Client: The target is 50S ribosomal protein L29 from Acidobacteriota: MSREGKAMCPFLGGSAVAMASQIAEGYTLLSAVQLKRLSDSEMDQLQFELEKLLRDLRGQVLPADDVAGNQLKNRKISRVTNALQQLQVARQQRARGRL

The starting binder is: SDEDEDEFEKFMEQQNEEMQLKVEKNKEKYEKLAKEKSDEEVKKIIKKAFLELVKENGKSEKMKRLLKEYKDDMEEFADMFAQQQLKEIKEDLQ

The predicted pose of the binder on its target:
């Protein structure tokens, strides 16, 4: 069951990198159920990958007249920033013993 | 159980993906709603549509039990979905 290499990885998609990507693509939301399964170390890993992805998205330069492309980029940024906010809230609640 | 929780989560992810595509396919409808109605009203409309999809796709006896068992988690997911979709719709209107 635990992290001994079976199907018990706490990250959707099998890694923090994959989970961050699925969040950006809108395939999943960082919900209370997901957050309960993550240790503090796993939350650190996910935060790192989300922040990295956010920097990559913000650094992506598209032609100003590429309306659809810029809208998609903005959607992904929105999903990643929302997930980071949810992660920060959950970490604060856990630190206070409320989660 | 862990297996039941995994099945519930996979089902909710499937509904998330399906509903996201439906919102995109009906983008003009939702943009019009966002111009005419308050954020709370649009969020409520999107949440209701999401929960209707969940009910429509979750008719098996096992999934009915899981949706009842994980009702609070389902409601939270639906709220998060609606909030995220509203945010994206408003950003597209800029």
């Amino acid at each position: 069951m635990s992290r001994e290499g079976k199907a018990m990885c706490p990250f959707l998609g099998g890694s923090a990198v994959a989970m961050a990507s699925q969040i950006a693509e809108g395939y999943t939301l960082l919900s209370a159920v997901q957050l309960k399964r993550l240790s503090d170390s796993e939350m650190d890993q996910l935060q790192f990958e989300l922040e990295k992805l956010l920097r990559d998205l913000r650094g992506q330069v598209l032609p100003a007249d590429d309306v659809a492309g810029n809208q998609l980029k903005n959607r992904k940024i929105s999903r990643v920033t929302n997930a980071l906010q949810q992660l920060q809230v959950a970490r604060q609640q856990r630190a206070r013993g409320r989660l | 159980s862990d297996e039941d929780e995994d099945e519930f989560e996979k089902f909710m992810e499937q509904q998330n993906e399906e509903m996201q595509l439906k919102v995109e396919k009906n983008k003009e409808k939702y943009e019009k709603l966002a111009k005419e109605k308050s954020d709370e009203e649009v969020k409520k409309i999107i949440k209701k549509a999401f929960l209707e999809l969940v009910k429509e796709n979750g008719k098996s006896e096992k999934m009915k039990r899981l949706l009842k068992e994980y009702k609070d988690d389902m409601e939270e997911f639906a709220d998060m979905f609606a909030q995220q979709q509203l945010k994206e719709i408003k950003e597209d209107l800029q």

Consultant: All structures and outcomes here are computed predictions, with no binding measured.

Client: What do the binder edits Q20E and E88R do? Q20 rests against target G26, while E88 touches target R75 and forms a salt bridge with R79.

Consultant: They are expected to hurt, so the start remains the baseline. No reliable bound arrangement emerges. Reversing the charge beside two target arginines probably causes repulsion, though Q20E may contribute.

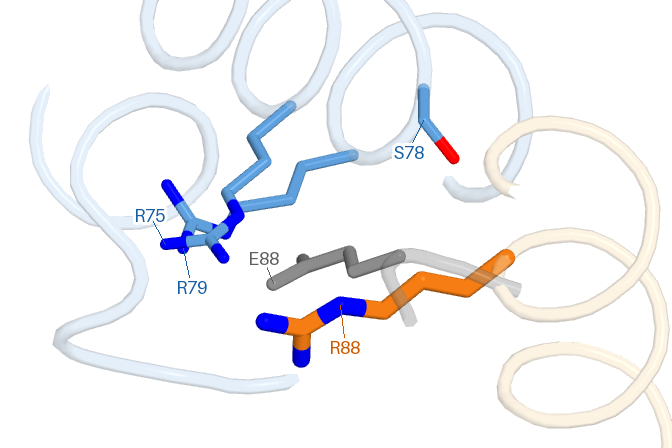
Binder edit E88R, with the old side chain gray, the new one orange, and target R75, S78 and R79 blue. The close-ups each come from a single predicted structure, whose polar contacts are dashed; the text follows the consensus of the predictions, so the two can differ.

Client: How about N16Q and K87Y? N16 hydrogen-bonds to the target backbone at G26 and Y27, and K87 touches target S78.

Consultant: This candidate is expected to be a weaker binder, and its placement is uncertain. Glutamine may be too long for those backbone bonds, or tyrosine too bulky.

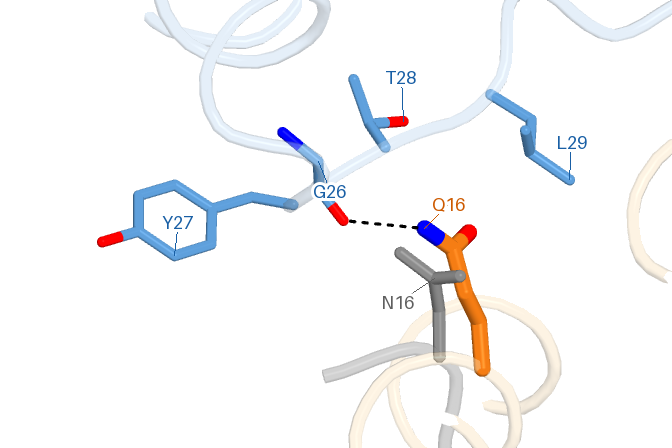
N16Q beside target G26, Y27, T28 and L29.

Client: And E5G with D92E? E5 touches target V33, while D92 meets target Q71 and pairs with R75.

Consultant: Together they are predicted to destabilize the complex, leaving no dependable contacts to read. Glycine may loosen the binder's first helix, or the longer acid may fit less well.

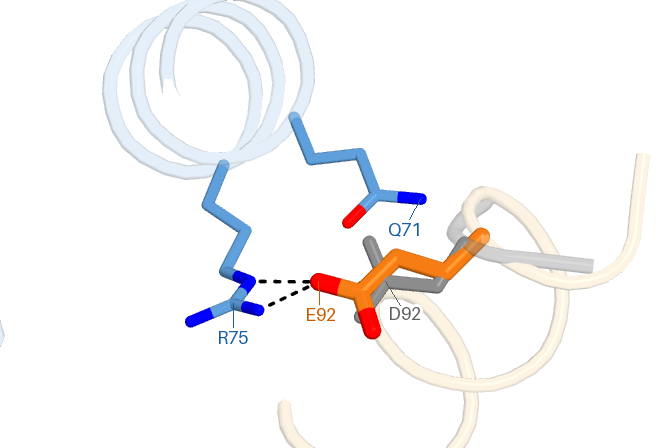
D92E near target Q71 and R75.

Client: What about E17K and Q20F? E17 lies against target Y27, and Q20 against target G26.

Consultant: This is expected to be a much stronger binder and becomes the baseline. K17 keeps the Y27 contact, while F20 spans target G26, Y27 and R79. The ring plausibly buries more surface, although the two edits' effects cannot be separated.

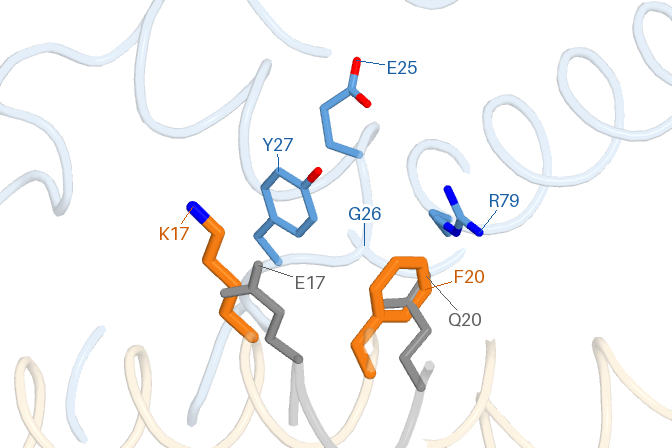
Q20F and E17K with target E25, G26, Y27 and R79.

Client: Suppose we add E5Q and K17M. E5 now only grazes target R37, and K17 touches target Y27.

Consultant: That is predicted to be harmful, so neither is kept. Q5 contacts target V33 and R37 and hydrogen-bonds to the V33 backbone, while M17 still meets target Y27. These contacts don't explain the decline.

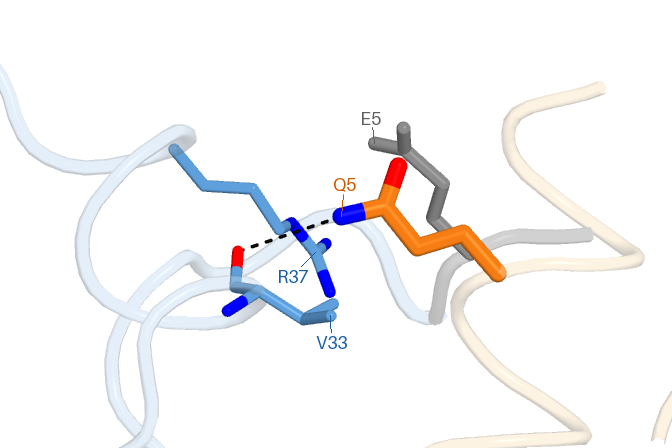
E5Q beside target V33 and R37.

Client: What of F20T and E76V? F20 covers target G26, Y27 and R79, and E76 brushes target A32.

Consultant: They are expected to hurt badly, and the binder has no well-defined position. Losing the ring may matter, and both new residues are beta-branched, which helices tend to disfavor.

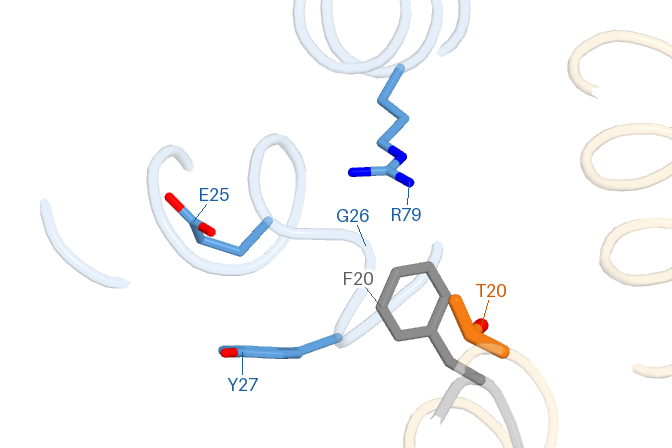
F20T with target G26, Y27 and R79.

Client: And F20R at that same patch, with M80W? M80 lightly contacts target L29 and L30.

Consultant: The pair is predicted to be very damaging, with no trustworthy arrangement. Arginine might be repelled by target R79, or tryptophan might crowd its neighbors.

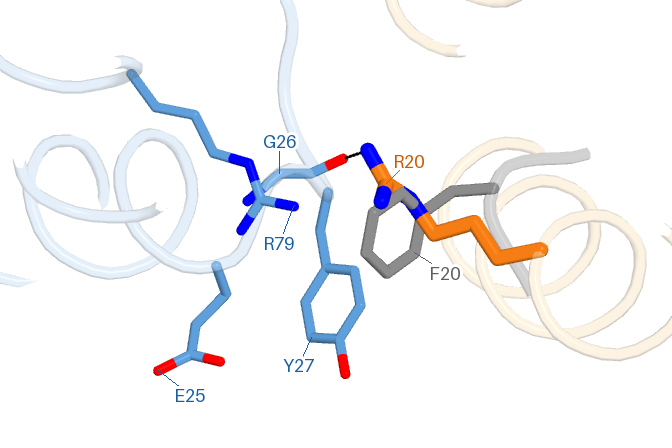
F20R with target E25, G26, Y27 and R79.

Client: How do K17L and E88A fare? K17 touches target Y27, while E88 meets target R75 and pairs with R79.

Consultant: This candidate is expected to be a far weaker binder and cannot be placed reliably. Alanine cannot form the salt bridge, a plausible cause since both candidates replacing E88 do worse, but neither isolates it.

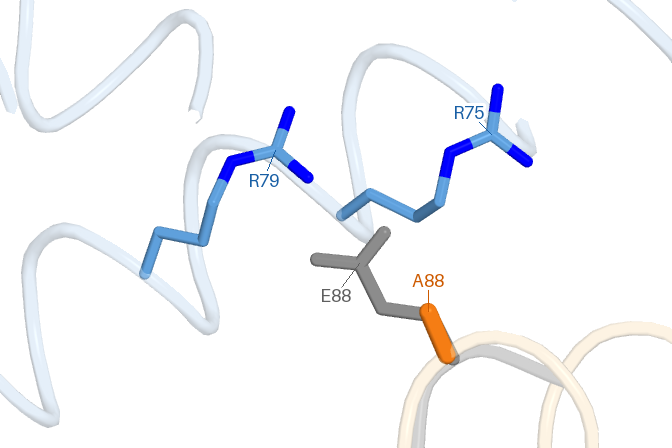
E88A near target R75 and R79.

Client: What happens with F20S and F77Y? F20 sits on target G26, Y27 and R79, and F77, in the third helix, on target L29 and S31.

Consultant: They are predicted to destabilize the complex. Y77 keeps both contacts, but S20 only skims target G26, and binder N16 loses its bond to that residue. Reduced packing at position 20 seems the likelier cause.

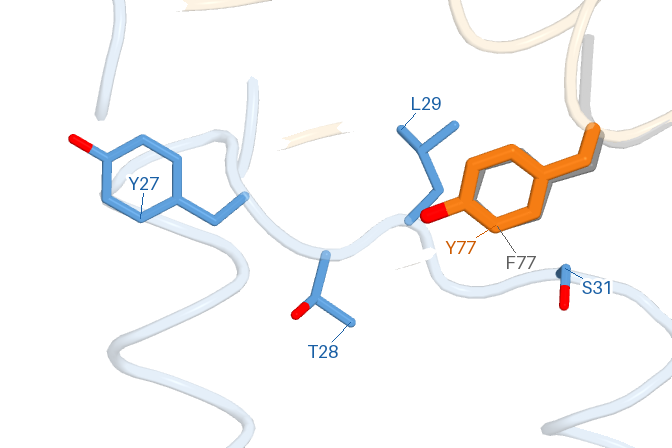
F77Y beside target L29 and S31.

Client: And E9I with F20P? F20 covers that same patch. E9 touches target V33, bonds to the Q34 backbone and forms a salt bridge with R37.

Consultant: This combination is predicted to be harmful, so the baseline stands. I9 touches all three target residues without the polar bonds, and P20 makes no lasting contact. Proline probably costs packing and strains the helix.

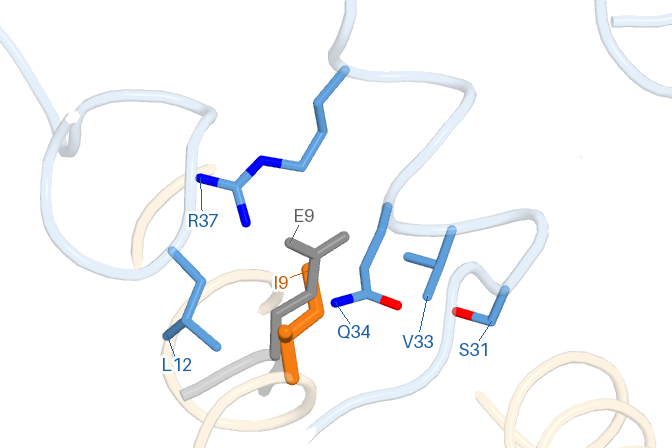
E9I with target L12, V33, Q34 and R37.

Client: What if E9I comes with E13W? E9 has those same partners, and E13 lies against target L12 and T28.

Consultant: That is predicted to be highly advantageous, and both edits enter the baseline. I9 meets target L12, V33 and Q34. W13 contacts target L12, Q22 and T28, hydrogen-bonding to Q22. Binder E5 gains salt bridges to target K36 and R37, and binder D2 to R37. Nonpolar packing around target L12 may drive the gain, which also suggests proline was the previous candidate's problem.

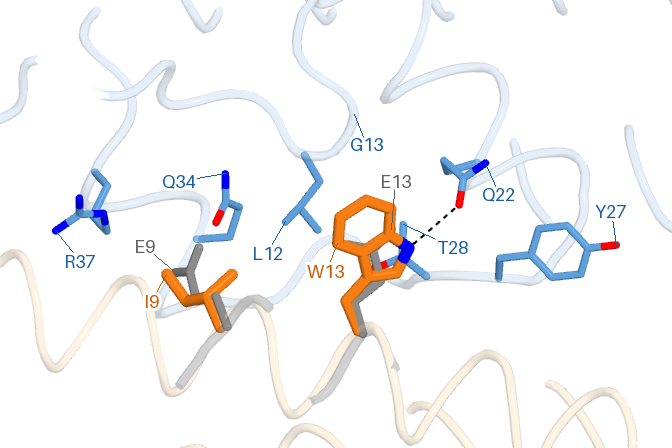
E13W and E9I with target L12, Q22, T28 and Q34.

Client: How about F77I and E91L? F77 touches target L29 and S31, while E91 has no consistent target partner.

Consultant: They are expected to help, and both are carried forward. I77 keeps only the S31 contact, binder F81 takes up target L29, and L91 grazes target N74 and S78. The smaller isoleucine may let the third helix settle differently, though either edit could be responsible.

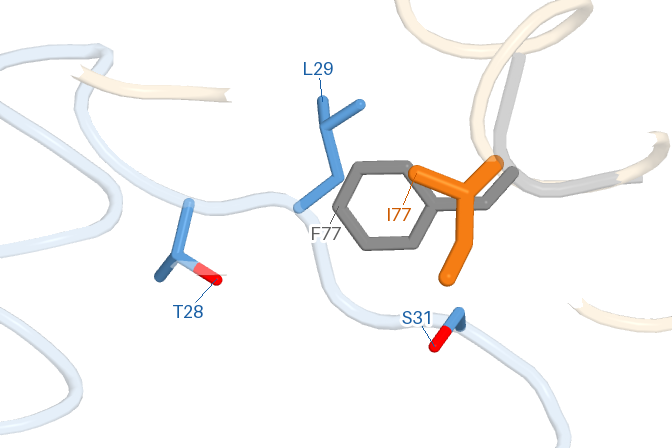
F77I beside target T28, L29 and S31.

Client: What about K17R and F20K? Both old residues touch target Y27, and F20 also meets G26 and R79.

Consultant: They are predicted to be tolerated, with no gain, so the baseline stays. R17 retains target Y27. K20 lies along target E25, G26 and Y27 and bonds to the E25 backbone. Its long chain may replace some of the ring's packing despite the nearby target R79, so charge alone probably doesn't explain the F20R candidate.

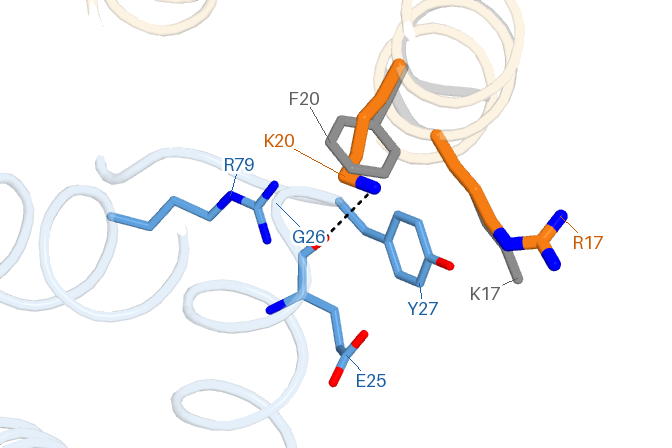
F20K and K17R with target E25, G26, Y27 and R79.

Client: And D2K with E5D? D2 brushes target R37, while E5 touches target V33 and pairs with K36 and R37.

Consultant: These edits are predicted to be harmless, but aren't adopted. Both new residues only skim target R37. Added contacts, from binder F8 to target V33 and binder I9 to target Q34, may offset the lost salt bridges.

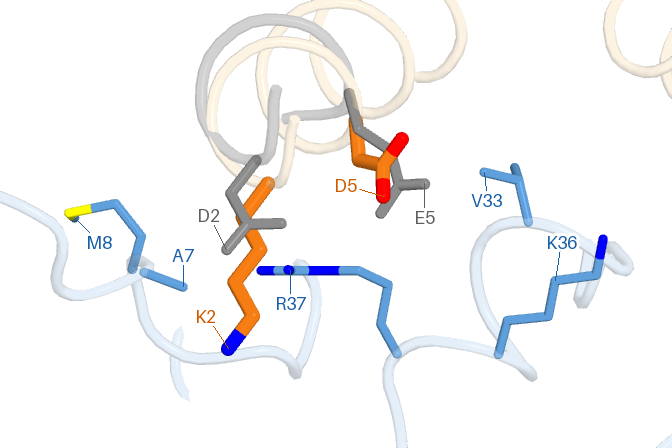
E5D and D2K near target V33, K36 and R37.

Client: What do W13N and D92Q do? W13 contacts target L12 and G13 and bonds to Q22. D92 pairs with target R75 and bonds through its backbone to target Q71.

Consultant: The candidate is expected to bind about as well, leaving the baseline unchanged. N13 touches target L12 and hydrogen-bonds to T28, perhaps compensating for the missing ring. Q92 keeps the old contacts except the salt bridge, which appears dispensable here.

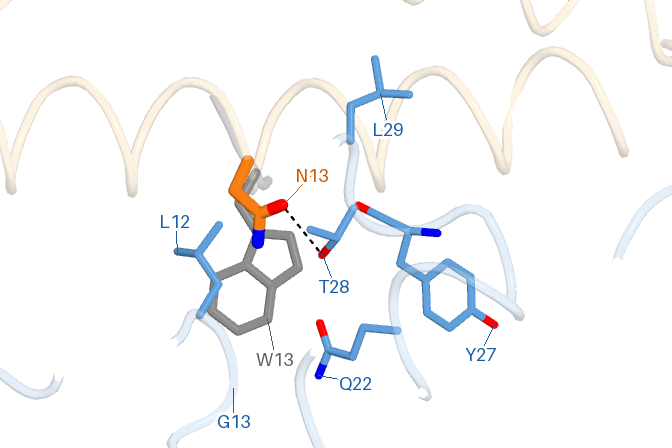
W13N with target L12, G13, Q22 and T28.

Client: And E5T with W13S? E5 engages target V33, K36 and R37, and W13 target L12, G13 and Q22.

Consultant: They are expected neither to help nor to hurt, and aren't kept. T5 rests against target R37, while S13 touches target L12 and bonds to T28. Again, a small polar residue seems able to stand in for tryptophan.

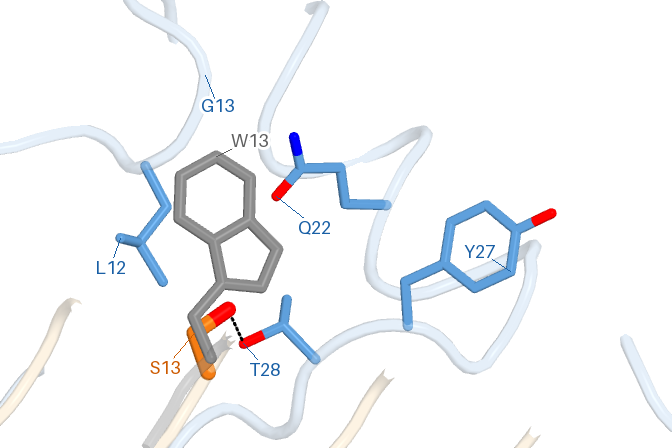
W13S with target L12, G13, Q22 and T28.

Client: Which design comes out best overall?

Consultant: The one carrying E9I, E13W, E17K, Q20F, F77I and E91L, which is expected to be a much stronger binder than the start: SDEDEDEFIKFMWQQNKEMFLKVEKNKEKYEKLAKEKSDEEVKKIIKKAFLELVKENGKSEKMKRLLKEYKDDMEEIADMFAQQQLKEIKLDLQ

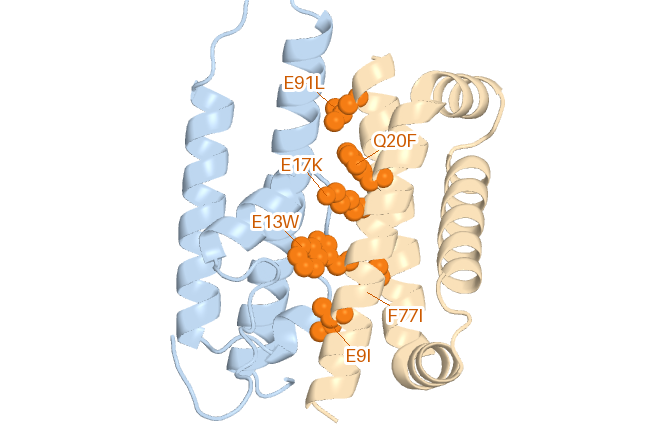
The whole final complex, with the target pale blue, the binder pale orange and side chains that differ from the start as orange spheres.

Client: So what does this target want from a binder?

Consultant: On the first helix, the predictions favor isoleucine at position 9 against target L12 and V33, asparagine at 16 for the target's G26 and Y27 backbone, and phenylalanine at 20 covering those same residues, with lysine a tolerated alternative. Once I9 is present, position 13 accepts tryptophan or a small hydrogen-bonding residue.

On the third helix, they favor nonpolar residues at 77, 80 and 81 around target L29 and S31, and glutamate at 88 beside target R75 and R79. The salt bridges from binder positions 5 and 92 look less important.

They disfavor short side chains or proline at 20, losing the acid at 88, and possibly glycine at 5 or larger residues at 16 and 80. Because the edits come in pairs, each single-position preference remains an inference.